Nanobody design against the strand surface of HxsD

The nanobody covered a surface of the bacterial His-Xaa-Ser system protein HxsD made mostly of β-strands, bordered by loops and a helix. Several valines gave this surface a hydrophobic patch, with aspartates and arginines around it.

Target sequence: MTTSMSDVVVVFSASVQSLGALQEAAYRLIGQASCHIDESDGRYVCRLSPSHLQIDGDELRTHFLNLVTDENLREKVGRETGRLRDVIVALAFGSLAERE

Starting nanobody: EVQLVESGGGLVQAGGSLRLFCAASGFTVSDYDMSWLRQAPGKRREWVALILDDGFTAYADSVKDRFTISRDNAKNTVSLQMNSLKPEDTAIYFCARGYPLGGDVYAFDWEYWGQGTQVTVSS

Predicted starting complex, target first:
Amino acid sequence: MTTSMSDVVVVFSASVQSLGALQEAAYRLIGQASCHIDESDGRYVCRLSPSHLQIDGDELRTHFLNLVTDENLREKVGRETGRLRDVIVALAFGSLAERE
Amino acid sequence: EVQLVESGGGLVQAGGSLRLFCAASGFTVSDYDMSWLRQAPGKRREWVALILDDGFTAYADSVKDRFTISRDNAKNTVSLQMNSLKPEDTAIYFCARGYPLGGDVYAFDWEYWGQGTQVTVSS
Repeated sequence: MTTSMSDVVVVFSASVQSLGALQEAAYRLIGQASCHIDESDGRYVCRLSPSHLQIDGDELRTHFLNLVTDENLREKVGRETGRLRDVIVALAFGSLAERE
Repeated sequence: EVQLVESGGGLVQAGGSLRLFCAASGFTVSDYDMSWLRQAPGKRREWVALILDDGFTAYADSVKDRFTISRDNAKNTVSLQMNSLKPEDTAIYFCARGYPLGGDVYAFDWEYWGQGTQVTVSS
């Protein structure tokens, strides 16, 4: 079992994994790890550098993957309802903007 | 029994080159994702390069365009060609095997560390 001072690296296919979900998942790890995301040859390479000696690499990897899954679901739900939400928001803010 | 043995380290002048080798036993390197990491005294073990089972390679920014990871399936080894070496490349270099996750997601929690090989770059 590898230990807490090593970088954790996760590679995703850019054709099926959005950058936005990765960035949101990385943001939610602030305090546990910094995340550098690089794009190379159709893939996103995510390097997670633990912030503290006590952080277990297995736990960090699992936490990140769970966050990515959660953010992917948020995007899917947002797409399914986004057209209607965009129309509702545009009508509401269009009306509000005219009052200004 | 799974083992990784690193070799090829040594003392080299800045601007020089070295080639590191990682000999694997107990598994076939081409079936796994493999990587190199390094650790300088007092610093965390940082990721250097990886090669996926399908041949995709990626590198840390600090070594990009200077280092090349490759695999020799006939010898069951992974190697790291290091060119244009700098004093900041001085470290113990480790070979590691990644966990296979399958699908389009490759995640690496590093297992089966070898003993490492010392690379020292003098100015």

All structures here were generated by computer, and every effect on binding was predicted from them rather than measured. Numbering runs sequentially along each chain and follows no antibody scheme.

In the starting model, CDR3 lay along a target strand, with binder Y106 and F108 making backbone hydrogen bonds to target V11 and V9. The binder's framework residues R44, R45 and W47 met the target's N-terminal loop, while CDR2 sat near target R43. Each variant was made from the best design so far, called the template, and compared with it.

1. Y106→F removed the hydroxyl from a CDR3 tyrosine that lay against target V11 and paired with its backbone. The edit was predicted to be neutral and was not kept. F106 made the same contacts, which suggested that the hydroxyl contributed little.

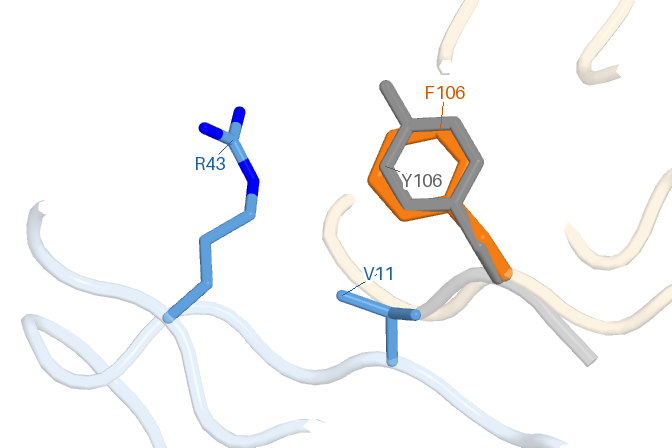
Y106→F is shown with the old side chain in gray, the new one in orange, and target V11 and R43 in blue. These views use one predicted model apiece and draw its polar contacts as dashes; the text goes by what most predictions agree on, which may be fewer bonds.

2. L101→E and W110→S were made together in CDR3. L101 had only grazed target R61 and L65, while W110 had rested on target V9 and hydrogen-bonded with T2 and D7. Predicted affinity rose, and this variant became the template. E101 formed a salt bridge with target R61, S110 had no lasting contact, and binder L52 settled against target R43. The new charge pair may have helped, or losing the bulky indole may have let the loop sit better, but neither edit was tested alone.

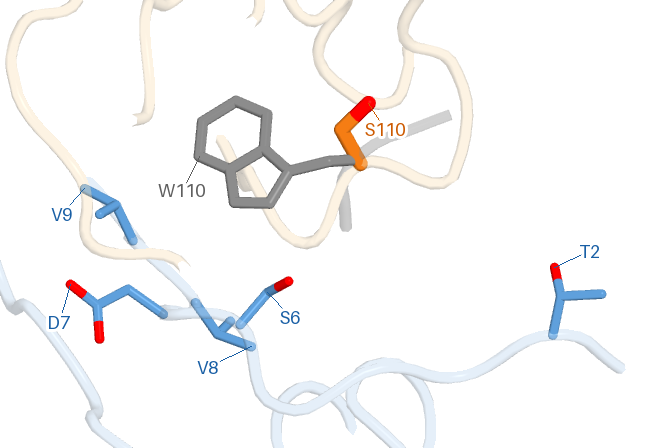
W110→S is shown with target T2, S6, D7, V8 and V9.

3. F56→S replaced a CDR2 ring that was nestled among target S40, D41, R43 and V45. Predicted affinity fell sharply, and the template kept F56. The variant could not be placed reliably on the target. Serine was probably too small and polar to cover the valine and the aliphatic stem of the arginine.

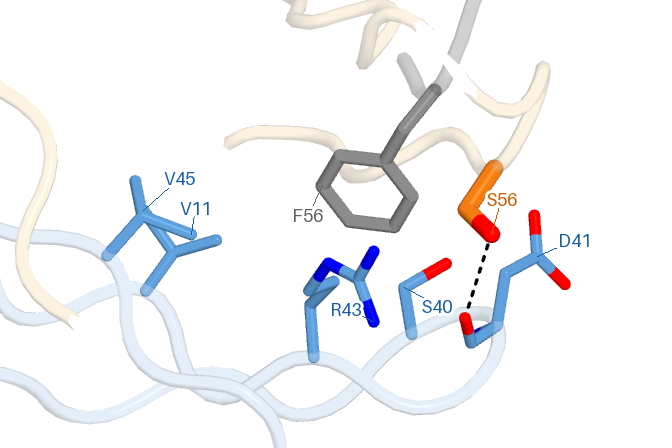
F56→S is shown with target V11, S40, D41, R43 and V45.

4. D109→S changed a CDR3 aspartate that touched target V8 and G57, formed a salt bridge with R61 and sat near the negative charge of D58. Predicted affinity hardly moved, so the template stayed. S109 hydrogen-bonded to target D58, and binder Y99 lost contact with target R61. Relief of the repulsion may have roughly offset the lost salt bridge.

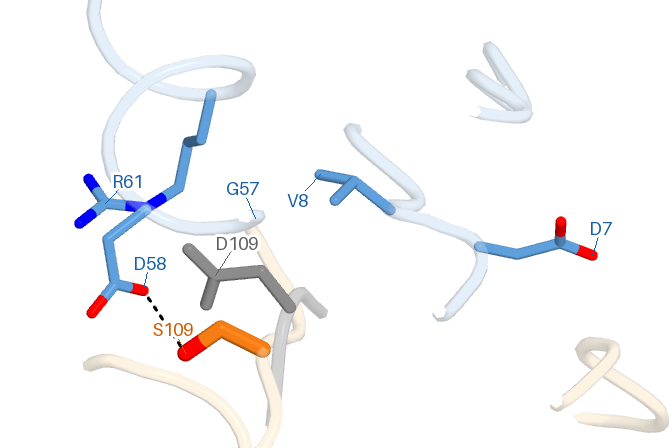
D109→S is shown with target D7, V8, G57, D58 and R61.

5. L50→I and L52→D altered CDR2 leucines that leaned on target V9 and R43, respectively. The pair was predicted to be strongly deleterious and was dropped. I50 only brushed target V9 and V11, although D52 gained a salt bridge with target R43. That bridge may not have repaid the cost of stripping water from a carboxylate, or the β-branched isoleucine may have fitted poorly.

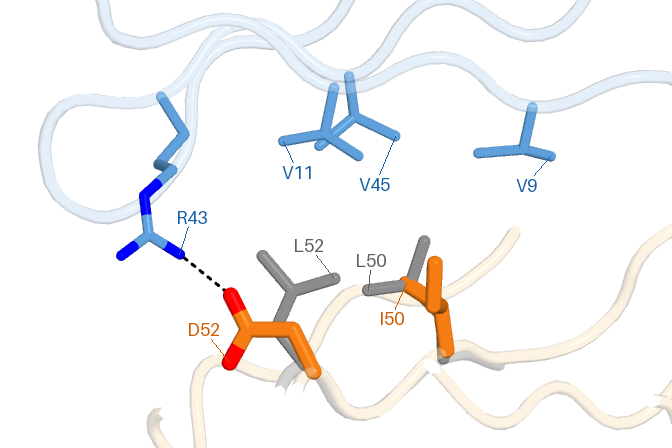
L52→D and L50→I are shown with target V9, V11, R43 and V45.

6. D33→P changed a CDR1 residue that had no persistent contact with the target. The edit was expected to help, and it entered the template. P33 made no lasting contact either, but the interface shifted elsewhere. Binder R45 hydrogen-bonded to target S6, binder W47 and L50 reached target V45 and V11, and binder A58 left target V45. The benefit was presumably indirect, perhaps from a stiffer backbone or the removal of a charge.

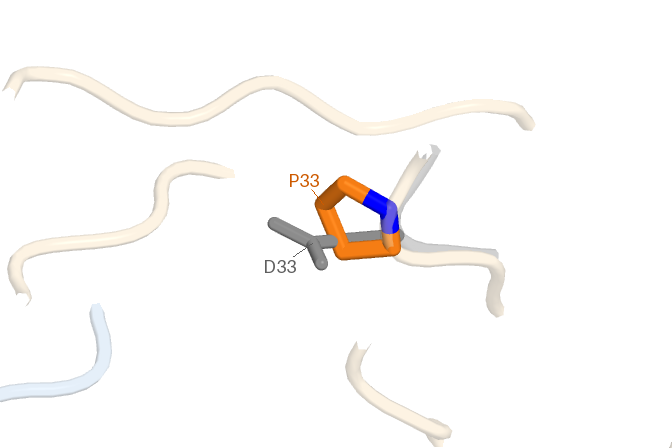
D33→P is shown with no target residue close enough to draw.

7. L50→I, F56→N, V105→R and F108→L spanned CDR2 and CDR3. L50 had touched target V11, F56 the patch around target R43, and V105 target F12, while F108 had gripped target V9. Predicted affinity fell steeply, and none of the edits was kept. No dependable bound arrangement emerged. Given variant 3, losing the F56 ring was a plausible cause, though the other edits could have contributed.

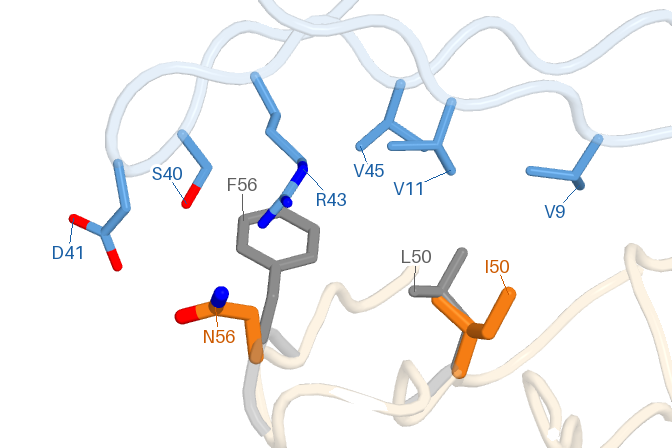
F56→N and L50→I are laid onto the earlier design's pose, with target V9, V11, S40, D41, R43 and V45.

8. D54→T and T57→I in CDR2 were combined with E101→L and D109→S in CDR3. D54 had formed a salt bridge with target R43, and T57 had skimmed target S40. Both E101 and D109 had paired with target R61, with D109 also close to target D58. The set was predicted to be beneficial and became the template, restoring the original L101.

T54 and L101 made only glancing contacts, and I57 had no stable one. S109 fitted against target V8, G57 and R61 and hydrogen-bonded to D58 and R61. Binder D104 now touched target S13 and took over the salt bridge to target R43. Shedding acidic residues may have eased repulsion and freed that arginine for a better partner. No single edit could be credited, and D109→S alone had been neutral on an earlier template.

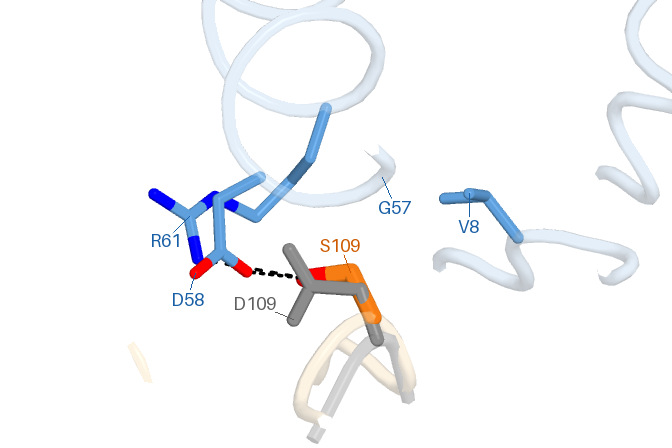
D109→S is shown with target V8, G57, D58 and R61.

9. D104→L put a hydrophobic side chain in place of the CDR3 aspartate that touched target S13 and paired with R43. This was expected to hurt, and the template was unchanged. L104 still reached target S13 but could not form the salt bridge, and binder S109 slipped off target V8. The missing charge was the likeliest reason.

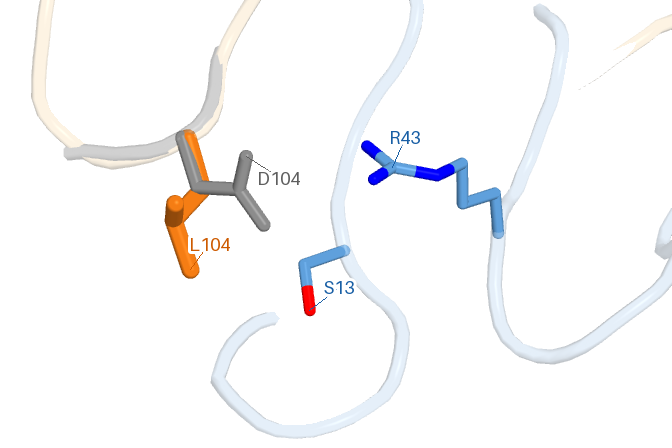
D104→L is shown with target S13 and R43.

10. F108→D replaced the CDR3 phenylalanine that covered target V9 and paired with its backbone. A large fall in predicted affinity ruled it out. D108 kept the backbone pairing and added a hydrogen bond from its backbone to target R61, but the packing on V9 was gone. Binder D104 also lost its bridge to target R43, and binder S109 its contacts with target V8 and D58. Strand pairing was apparently insufficient without a nonpolar side chain over the valine.

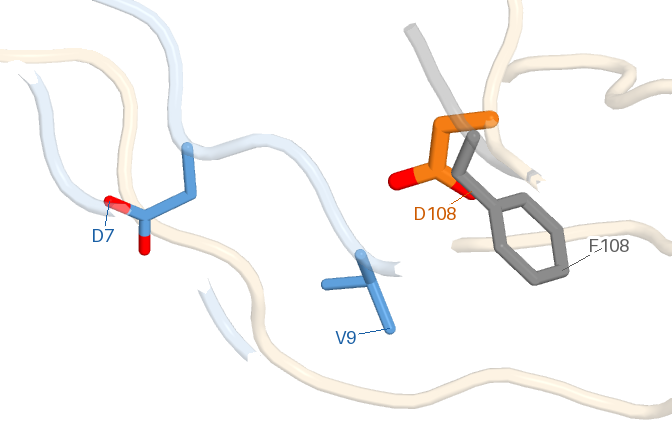
F108→D is shown with target D7 and V9.

11. Y106→F and F108→N changed the CDR3 residues paired with target V11 and V9. The variant was predicted to be strongly deleterious and was set aside. Both backbone pairings survived, and N108 touched target V8 and hydrogen-bonded to the backbone of target D7 and V9. Since Y106→F had been neutral earlier, F108→N was the likely cause. Extra hydrogen bonds seemed a poor substitute for the ring lying on the valine.

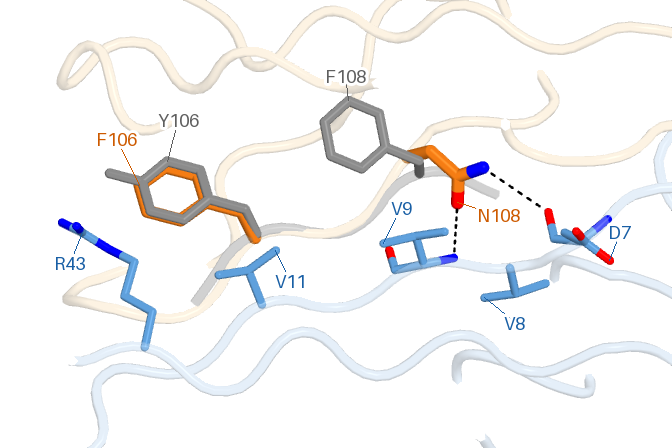
F108→N and Y106→F are shown with target D7, V8, V9, V11 and R43.

12. F56→L, Y106→V, A107→R and S109→N came together. F56 had covered target V11 and the R43 patch, Y106 had paired with target V11, A107 had touched target R61, and S109 had hydrogen-bonded to target D58 and R61. These edits were expected to hurt badly and were discarded. The modelling gave no trustworthy complex, so contacts could not explain the result. Loss of the F56 ring and an arginine placed beside target R61 were both reasonable suspects.

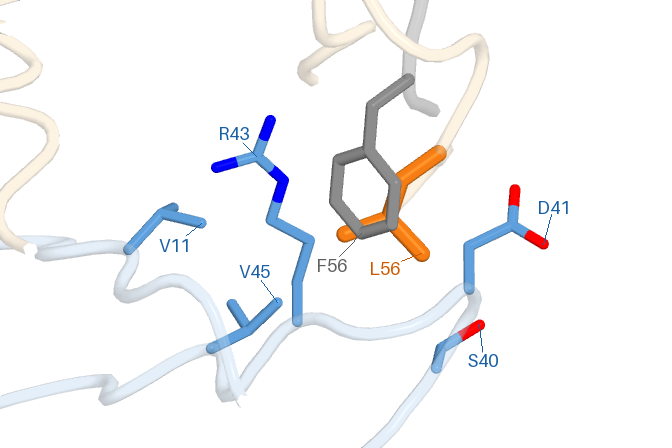
F56→L is shown with target V11, S40, D41, R43 and V45.

13. L101→Y enlarged a CDR3 residue that just reached R61 and L65 on the target's helix. Predicted affinity stayed about level, and the template retained leucine. Y101 lay against both residues and hydrogen-bonded to target R61, while binder R44 lost contact with target S49. The added contacts brought no clear gain, suggesting a tolerant position that contributed little.

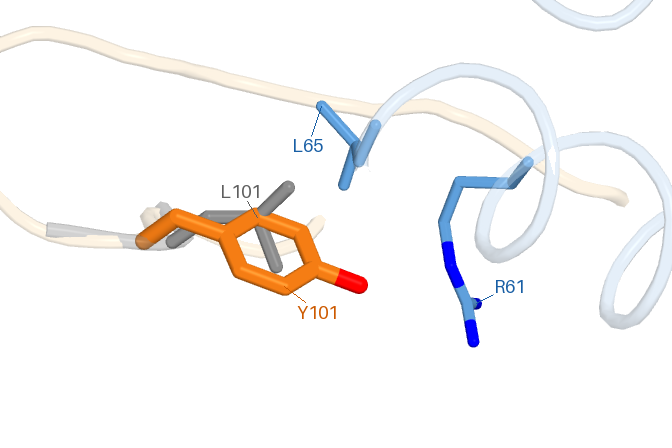
L101→Y is shown with target R61 and L65.

14. L52→D and F56→E in CDR2 were joined by D104→I and F108→M in CDR3. L52, F56 and D104 had all contacted target R43, and F108 had sat on target V9. Predicted affinity fell far below that of the template, which stayed in place. No convincing binding mode was found. The combination probably removed too much packing along with an established salt bridge, and the new acids did not compensate. The individual effects could not be separated.

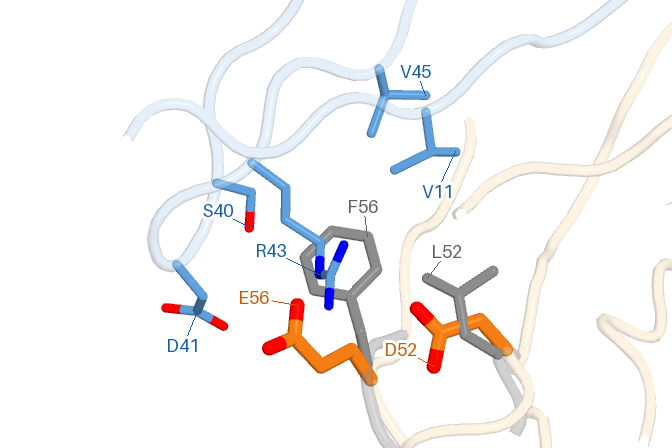
F56→E and L52→D are laid onto the earlier design's pose, with target V11, S40, D41, R43 and V45.

15. D104→S put a small polar residue where the CDR3 aspartate had met target S13 and R43. It was predicted to be deleterious and was not adopted. S104 made only faint contact with target V11, F12 and S13, and binder S109 lost its contacts with target V8 and D58. Leucine and serine had now both fallen short, pointing to the negative charge as the useful feature.

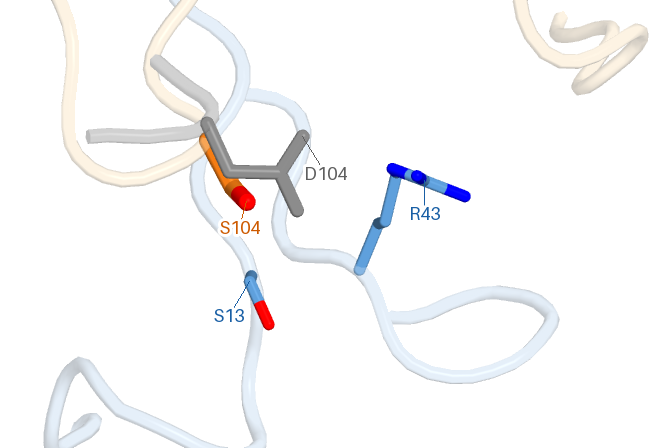
D104→S is shown with target S13 and R43.

16. Y106→L and F108→V swapped aliphatic side chains for the CDR3 aromatics paired with target V11 and V9. Predicted affinity fell greatly, and the template stood. Both backbone pairings disappeared, leaving L106 loosely near target V9 and V10, and V108 scarcely reaching target R61. The loop seemed to have slid off the strand, so hydrophobicity without the size and shape of the rings may have been inadequate.

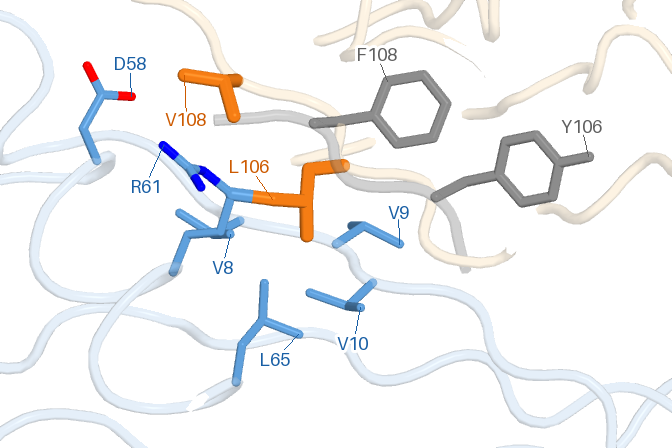
Y106→L and F108→V are shown with the old binder laid onto the new pose, beside target V8, V9, V10, D58, R61 and L65.

The best design overall was variant 8, which differed from the start by D33→P, D54→T, T57→I, D109→S and W110→S. Its predicted affinity was far above that of the starting nanobody, and its interface was modelled with confidence.

Final nanobody: EVQLVESGGGLVQAGGSLRLFCAASGFTVSDYPMSWLRQAPGKRREWVALILDTGFIAYADSVKDRFTISRDNAKNTVSLQMNSLKPEDTAIYFCARGYPLGGDVYAFSSEYWGQGTQVTVSS

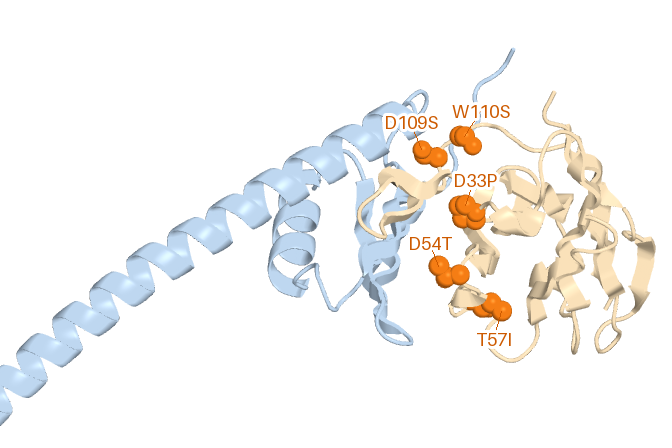
The whole final complex is shown with the target in pale blue, the binder in pale orange, and side chains that differ from the start as orange spheres.

The predictions favored a binder whose CDR3 paired with target V9 and V11 through the backbone of positions 108 and 106. They favored phenylalanine at 108 to cover target V9, accepted tyrosine or phenylalanine at 106, and favored another phenylalanine at 56 to cover target V11, R43 and V45. Binder R44, R45 and W47 held the target's N-terminal loop in both the starting and final models, though they were never varied.

Around that core, the predictions favored aspartate at binder 104 to pair with target R43, and proline at 33 away from direct contact. Serine suited 109, between target D58 and R61, without being a gain alone, and 101 tolerated varied side chains. The changes to avoid were small or polar residues at 56 or 108, loss of the charge at 104, and the combined replacement of L50 and L52 with isoleucine and aspartate. Where the packing at 108 or at those leucines was given up, new hydrogen bonds or a new salt bridge did not restore predicted affinity.